User: The site on my target, a DUF5071 domain-containing protein from Bacillales, mixes acidic and aromatic side chains on helices with largely polar loops. How can a 63-residue minibinder make up for the water it displaces from such a surface?

Target: MDVRELIPEHKSDFERIEKLKNRDIESIRPIIPELMQWLQDSNWPIAFDVREILLPFNKDLLPHIRYVLNTSDGEWKYFLLTDFVSQLPKETIAELEHELIQITSNPSESDKYSEVDEAAQHILNSLYG

Starting binder: PEYSRAIARRYVSRSEDPELRELLERYREGRDPEVDEAFDSGFPGEYGRLIYRAAEENARRRR

Predicted complex (target, then binder):
Amino acid sequence: MDVRELIPEHKSDFERIEKLKNRDIESIRPIIPELMQWLQDSNWPIAFDVREILLPFNKDLLPHIRYVLNTSDGEWKYFLLTDFVSQLPKETIAELEHELIQITSNPSESDKYSEVDEAAQHILNSLYG
Amino acid sequence: PEYSRAIARRYVSRSEDPELRELLERYREGRDPEVDEAFDSGFPGEYGRLIYRAAEENARRRR
């Protein structure tokens, strides 16, 4: 079965989630960008499961996280930082230090509106503690 | 007061209101069509009082 057929099709697609959980992790790698889309709203029923499926990729997530942080979607960035990036190992989070500092020092208007600068600062504080 | 879907999502996610927490749990289970509709439409009708409370909670947090 093509792994692209396992991309969740709606916010409650627990059938596809269960199939993804049974797949070898390397077979899931090609659809990481599509799975990241399901992290746009942490309230979505499958959001928790999608985060759990993605977290083991660890440092391989960094390019995908950077992509999101460079969008103007403040709410996506807020949820990504508070509920996903915060769960990564600190050594992995540290590789985002430059991006997090840019958000706290030079937040866009959407970053301020969605409190992304505050979320980034909270993560930075956890690195320096 | 205006309640956009984007604002409602963030306020609900952060709220400590027990009624909102229970509603969010039902939403996350994905088995309650009425709750799905409330979240997807931005909390119309009687659900609006919950968003008012969440917005006030957020304002207190930011003071």

Model: Generally, buried polar groups need new partners and aromatic rings need close packing. The starting binder has no reliable predicted pose. Every structure here is computed, and every binding outcome is inferred from those structures rather than measured. Each variant is compared with the parent, the best design so far.

User: Does p.Ser13Phe, in binder helix 1, compromise recognition of the target?

Model: Yes, predicted recognition is compromised, so the parent stays. Neither design docks convincingly, leaving no contacts to explain why.

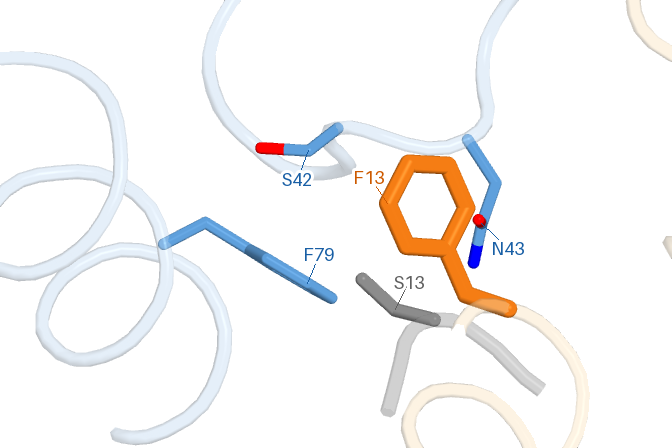
The p.Ser13Phe edit, with the old side chain gray, the new one orange, and target Ser42, Asn43 and Phe79 blue. Dashes in these pictures mark polar contacts in a single prediction; the text follows the consensus of the predictions, so the two can differ.

User: Would p.Arg28Pro, in helix 2, hurt the binder's grip? Arg28 has no assignable contacts.

Model: Yes, it is predicted to weaken binding and is dropped. The pose remains uncertain, though proline may disrupt the helix.

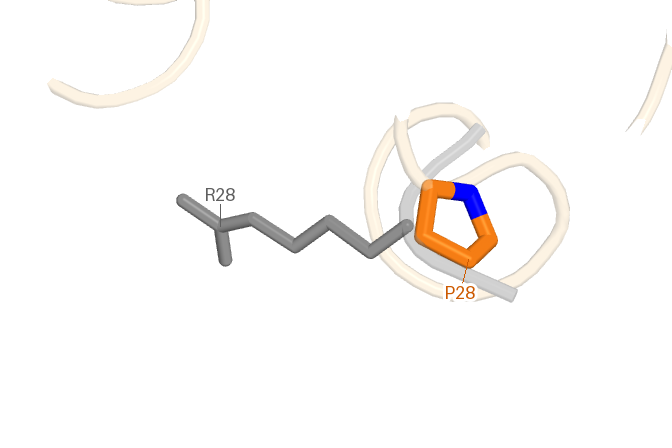
The p.Arg28Pro edit, with the old binder laid onto the new pose and no target residue close enough to draw.

User: Is p.Ala38Ile, in helix 3 of this still unplaced binder, likely to hurt the interaction?

Model: No, it is predicted to help, and this variant becomes the parent. A credible pose emerges, yet Ile38 makes no consistent target contact. Any benefit is probably indirect, perhaps through the binder's own packing.

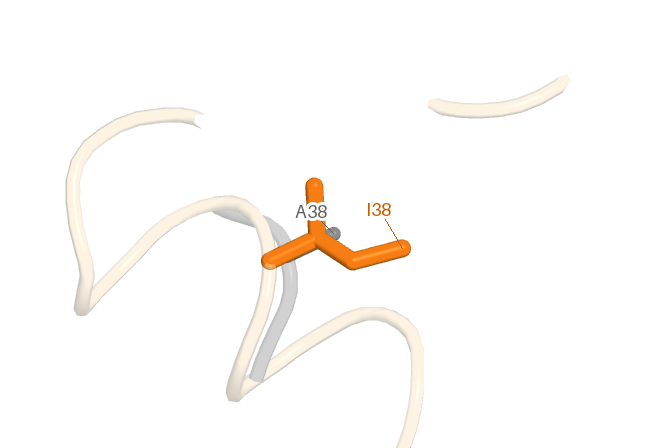
The p.Ala38Ile edit, with no target residue close enough to draw.

User: Binder Ser13 now rests against target Phe79. Should p.Ser13Phe be considered a gain-of-binding variant here?

Model: No, predicted binding falls sharply, and serine stays. The pose becomes unreliable again, so this arrangement may not accommodate the ring.

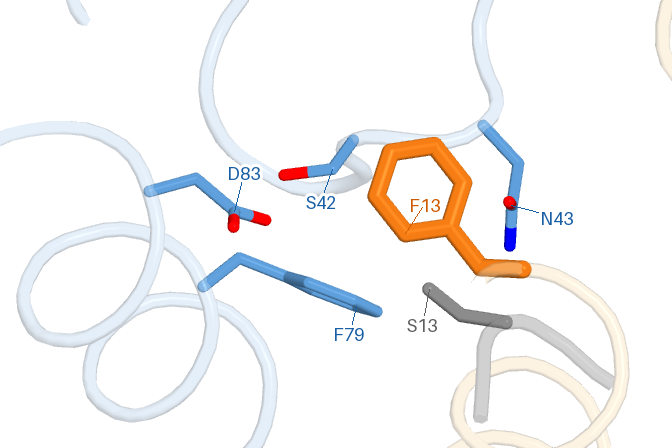
The p.Ser13Phe edit beside target Ser42, Asn43, Phe79 and Asp83.

User: I need a binder at least as good as the parent. Phe39, in helix 3, has no lasting target contact. Does p.Phe39Tyr clear that bar?

Model: Yes, it surpasses it in the predictions and is carried forward. Tyr39 hydrogen-bonds to target Asp41 and Asn43 and packs against Asn43. Its added hydroxyl seems to suit this polar loop, outweighing the hydrogen bonds lost from binder Arg10 to the target's Ser114 backbone and from binder Asn58 to target Glu115.

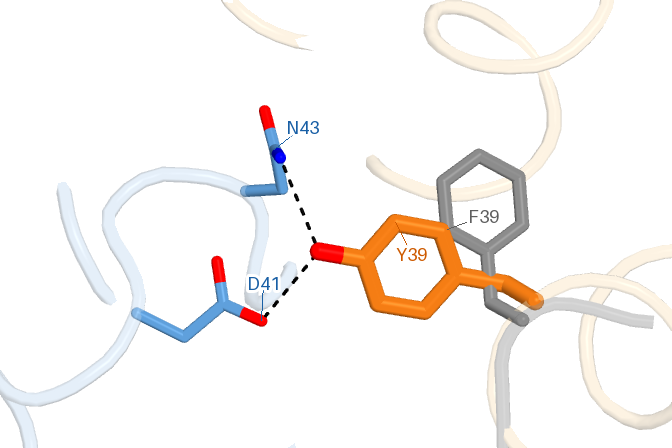
The p.Phe39Tyr edit beside target Asp41 and Asn43.

User: Asn58, in binder helix 4, grazes target Glu115. Does p.Asn58Asp tend to improve or spoil binding?

Model: It spoils predicted binding badly and is discarded. Asp58 puts a negative charge near Glu115, and binder Arg62 stops packing against that glutamate. Repulsion is the likely cause.

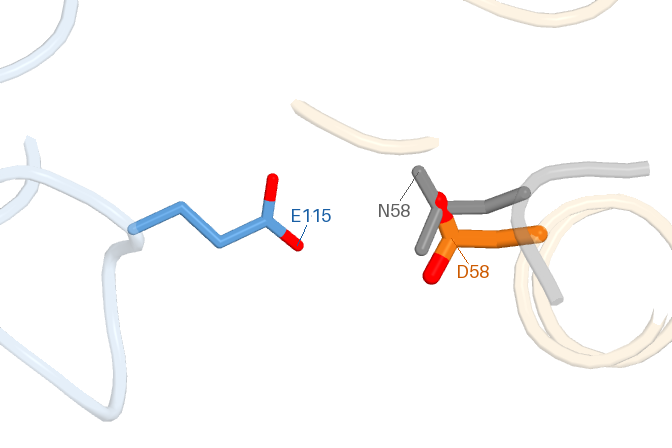
The p.Asn58Asp edit beside target Glu115.

User: With Tyr39 in place, binder Ser13 only brushes target Asn43 and Phe79. Does p.Ser13Phe compromise recognition now?

Model: No, predicted recognition is about the same, and the parent stays. Phe13 lies against target Ser42, Asn43, Tyr78, Phe79 and Asp83, and binder Asn58 regains its hydrogen bond, but binder Arg28 loses its packing against Asn43. The gains and losses may cancel.

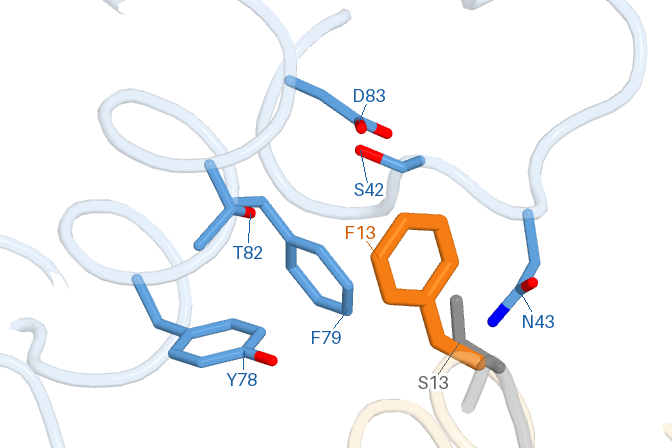
The p.Ser13Phe edit among target Ser42, Asn43, Tyr78, Phe79, Thr82 and Asp83.

User: Glu29, in binder helix 2, scarcely reaches target Phe14. Would p.Glu29Ser hurt the grip?

Model: No, the modelled grip improves, making this the parent. Ser29 is just as marginal against Phe14, while the hydrogen bond from binder Asn58 to target Glu115 returns. Shedding negative charge may help against an acidic site, but the local contacts don't explain the gain.

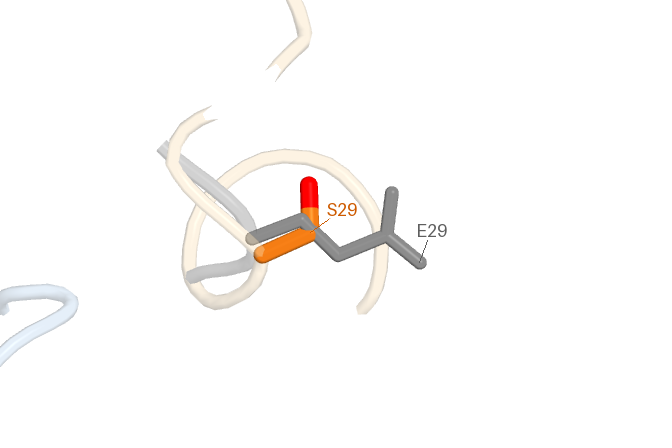
The p.Glu29Ser edit, with no target residue near enough to show.

User: Asp40, in binder helix 3, forms a salt bridge with target Lys11. Is p.Asp40Asn likely to hurt the interaction?

Model: Yes, it is expected to hurt, so aspartate stays. Asn40 hydrogen-bonds to Lys11, and binder Arg14 loses its packing against target Tyr78. A neutral amide probably cannot replace the attraction between opposite charges.

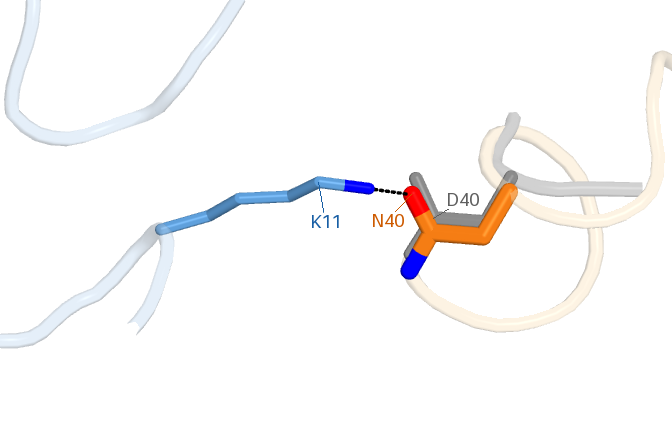
The p.Asp40Asn edit beside target Lys11.

User: Consider p.Pro1Met, p.Ile7Gln, p.Ser13Phe and p.Tyr52Ala together. Binder Pro1, in the opening loop, and Tyr52, in helix 4, lack stable target contacts. In helix 1, Ile7 rests on target Tyr113, and Ser13 skims target Asn43 and Phe79. Is this a gain-of-binding variant?

Model: Yes, it gains predicted binding, and all four edits are kept. Met1 and Ala52 still lack stable contacts, Gln7 stays against Tyr113, and Phe13 covers target Ser42, Asn43, Phe79 and Asp83. Binder Ser4 gains a hydrogen bond to Tyr113, and binder Arg62 packs against target Glu118. Meanwhile, binder Arg10 stops packing against target Glu115, and binder Arg14 loses both its salt bridge there and its packing against target Tyr78. No single edit can take the credit.

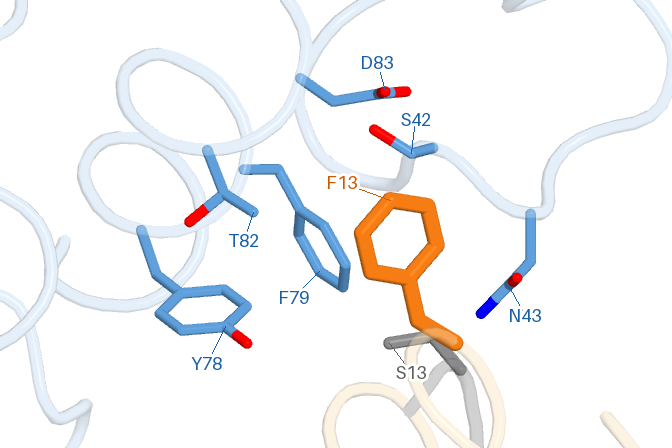
The p.Ser13Phe edit of the combined variant, among target Ser42, Asn43, Tyr78, Phe79, Thr82 and Asp83.

User: Arg62, in binder helix 4, packs against and forms salt bridges with target Glu115 and Glu118. Is p.Arg62Lys at least as good as the parent?

Model: Yes, it roughly matches it in the predictions, though it doesn't replace it. Lys62 keeps both bridges and the Glu118 packing, while binder Tyr39 stops packing against target Asp41. Positive charge seems to matter more here than exact shape.

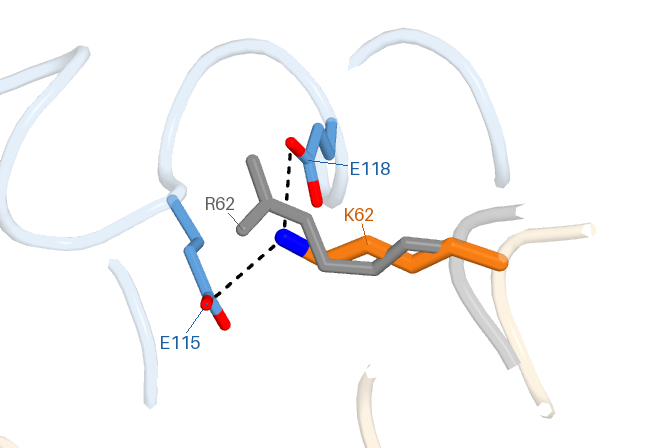
The p.Arg62Lys edit beside target Glu115 and Glu118.

User: Binder Arg28 now hydrogen-bonds to target Asn43. Does p.Arg28Leu improve or spoil binding?

Model: It severely spoils predicted binding and is dropped. No dependable pose remains. Leucine, like proline, has no side-chain hydrogen-bond donor, which may be what this position needs.

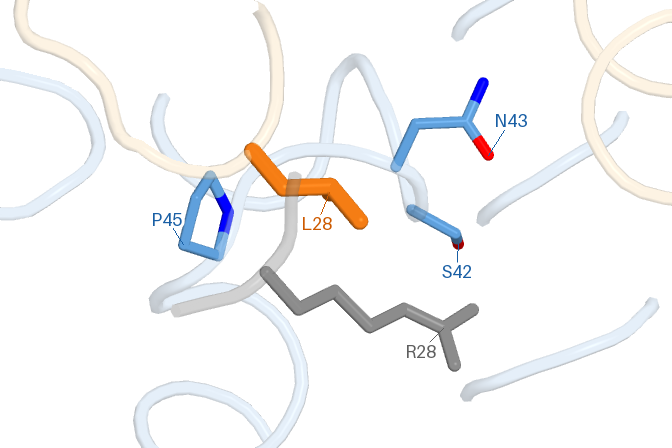
The p.Arg28Leu edit beside target Ser42, Asn43 and Pro45.

User: Leu24, in binder helix 2, sits against target Asn43. Does p.Leu24Lys compromise recognition?

Model: Yes, modelled recognition suffers, so leucine stays. Lys24 holds no persistent target contact, and binder Tyr39 loses its hydrogen bonds to target Asp41 and Asn43, plus its Asp41 packing. Leucine may help seat this loop against the tyrosine.

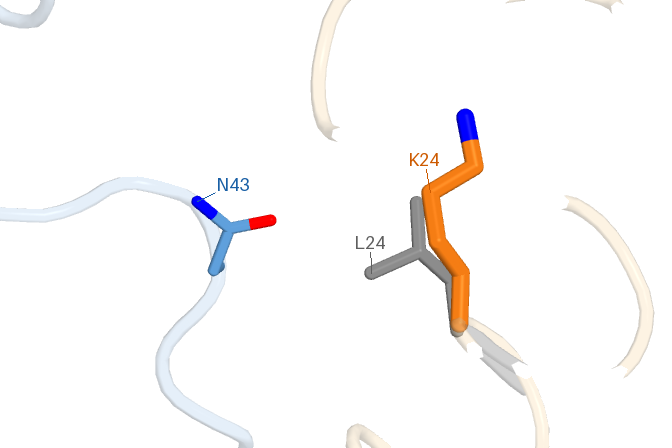
The p.Leu24Lys edit beside target Asn43.

User: Arg10, in binder helix 1, packs against target Glu75, Tyr78 and Ser114, forms salt bridges with Glu75 and Glu115, and hydrogen-bonds to the Tyr113 backbone. Would p.Arg10Leu hurt the grip?

Model: Yes, predicted binding weakens greatly, and the parent stays. Leu10 keeps those packing partners and adds target Phe79, but forfeits the bridges and backbone bond. Binder Gln7 gains a hydrogen bond to Tyr113 as binder Ser4 loses one. Binder Phe13 and Arg14 gain packing against Tyr78, while binder Tyr39 and Arg62 lose it against target Asp41 and Glu118, respectively. Nonpolar contact apparently cannot replace arginine's polar network.

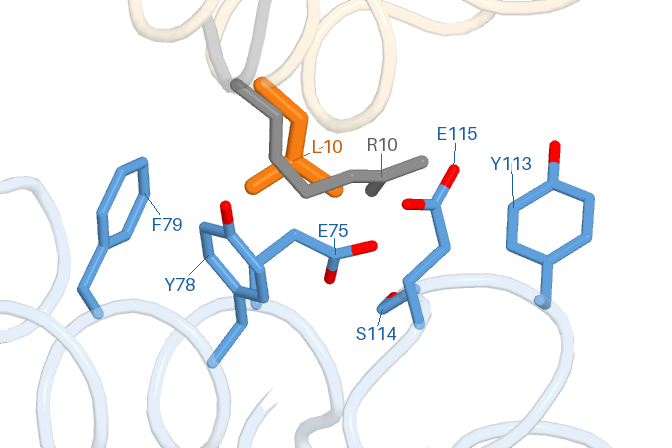
The p.Arg10Leu edit among target Glu75, Tyr78, Phe79, Tyr113, Ser114 and Glu115.

User: Is combining p.Ala6Val, p.Gln7Tyr, p.Arg10Ile and p.Ser29Thr likely to hurt? Alongside Arg10's network, binder Ala6 and Gln7 in helix 1 touch target Glu75 and Tyr113, respectively, and binder Ser29 grazes target Phe14.

Model: Yes, it is predicted to hurt a great deal, and none is kept. Val6, Tyr7 and Thr29 retain their predecessors' contacts, while Ile10 packs as leucine did, without polar bonds. Binder Arg9 and Arg14 gain salt bridges to target Glu75 and Glu115, respectively, and binder Phe13 reaches target Tyr78. Binder Ser4's hydrogen bond and Tyr39's packing against target Asp41 disappear. Losing Arg10 is a plausible cause, but this variant doesn't isolate it.

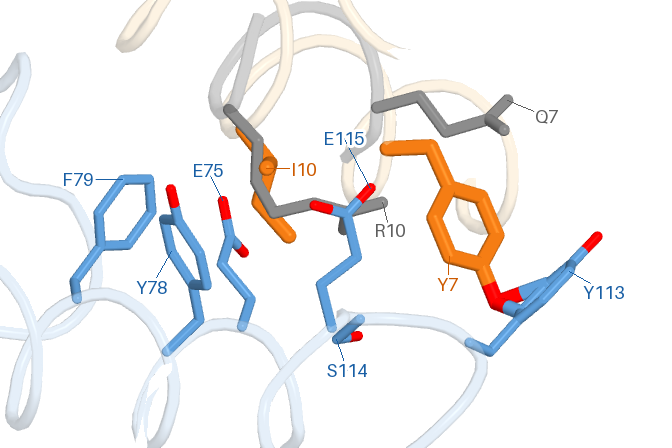
The p.Arg10Ile and p.Gln7Tyr edits among target Glu75, Tyr78, Phe79, Tyr113, Ser114 and Glu115.

User: Does p.Arg10Asn, replacing that same bridging arginine with a small amide, improve or spoil binding?

Model: It spoils computed binding by a wide margin and is not kept. Asn10 packs only against target Tyr78. Binder Ser4 gains packing against target Tyr113 and binder Arg14 bridges to target Glu115, while binder Arg62 loses packing against target Glu118. Polarity alone seems insufficient without arginine's reach and charge.

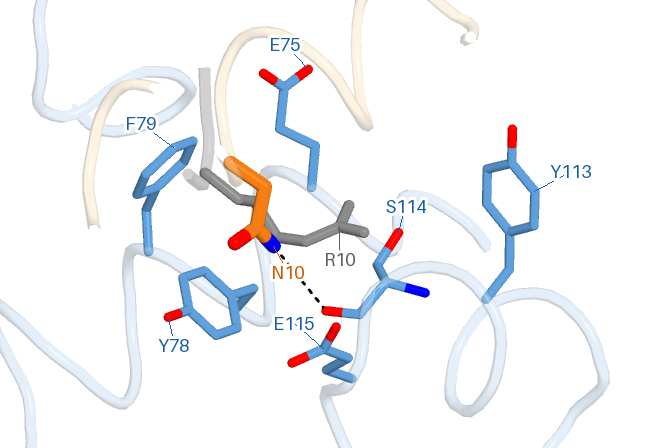
The p.Arg10Asn edit among target Glu75, Tyr78, Phe79, Tyr113, Ser114 and Glu115.

User: Which design is best overall?

Model: The one carrying p.Pro1Met, p.Ile7Gln, p.Ser13Phe, p.Glu29Ser, p.Ala38Ile, p.Phe39Tyr and p.Tyr52Ala. It has a confidently modelled interface and is predicted to bind far better than the start.

Final binder: MEYSRAQARRYVFRSEDPELRELLERYRSGRDPEVDEIYDSGFPGEYGRLIARAAEENARRRR

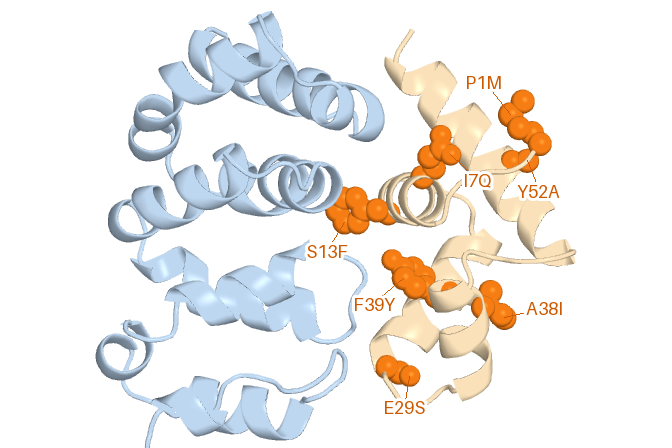
The final complex, with the target pale blue, the binder pale orange and side chains that differ from the start as orange spheres.

User: What does this target want from a binder?

Model: The predictions favor long, positive side chains facing its glutamates: binder Arg10 for Glu75 and Glu115, and arginine or lysine at binder position 62 for Glu115 and Glu118. Nearby, binder position 58 does better as neutral asparagine than as aspartate, whereas target Lys11 prefers the charge of binder Asp40.

Around target Asp41 and Asn43, they favor hydrogen bonding from binder Tyr39 and Arg28, supported by nonpolar Leu24. Binder Ile38 and Ser29 appear to help indirectly. Binder Phe13 packs broadly, but depends on context and never improves a parent by itself.

The predictions argue against neutralizing binder Arg10 or Asp40, placing an acid beside target Glu115, putting lysine at binder position 24, or trading binder Arg28 for leucine or proline.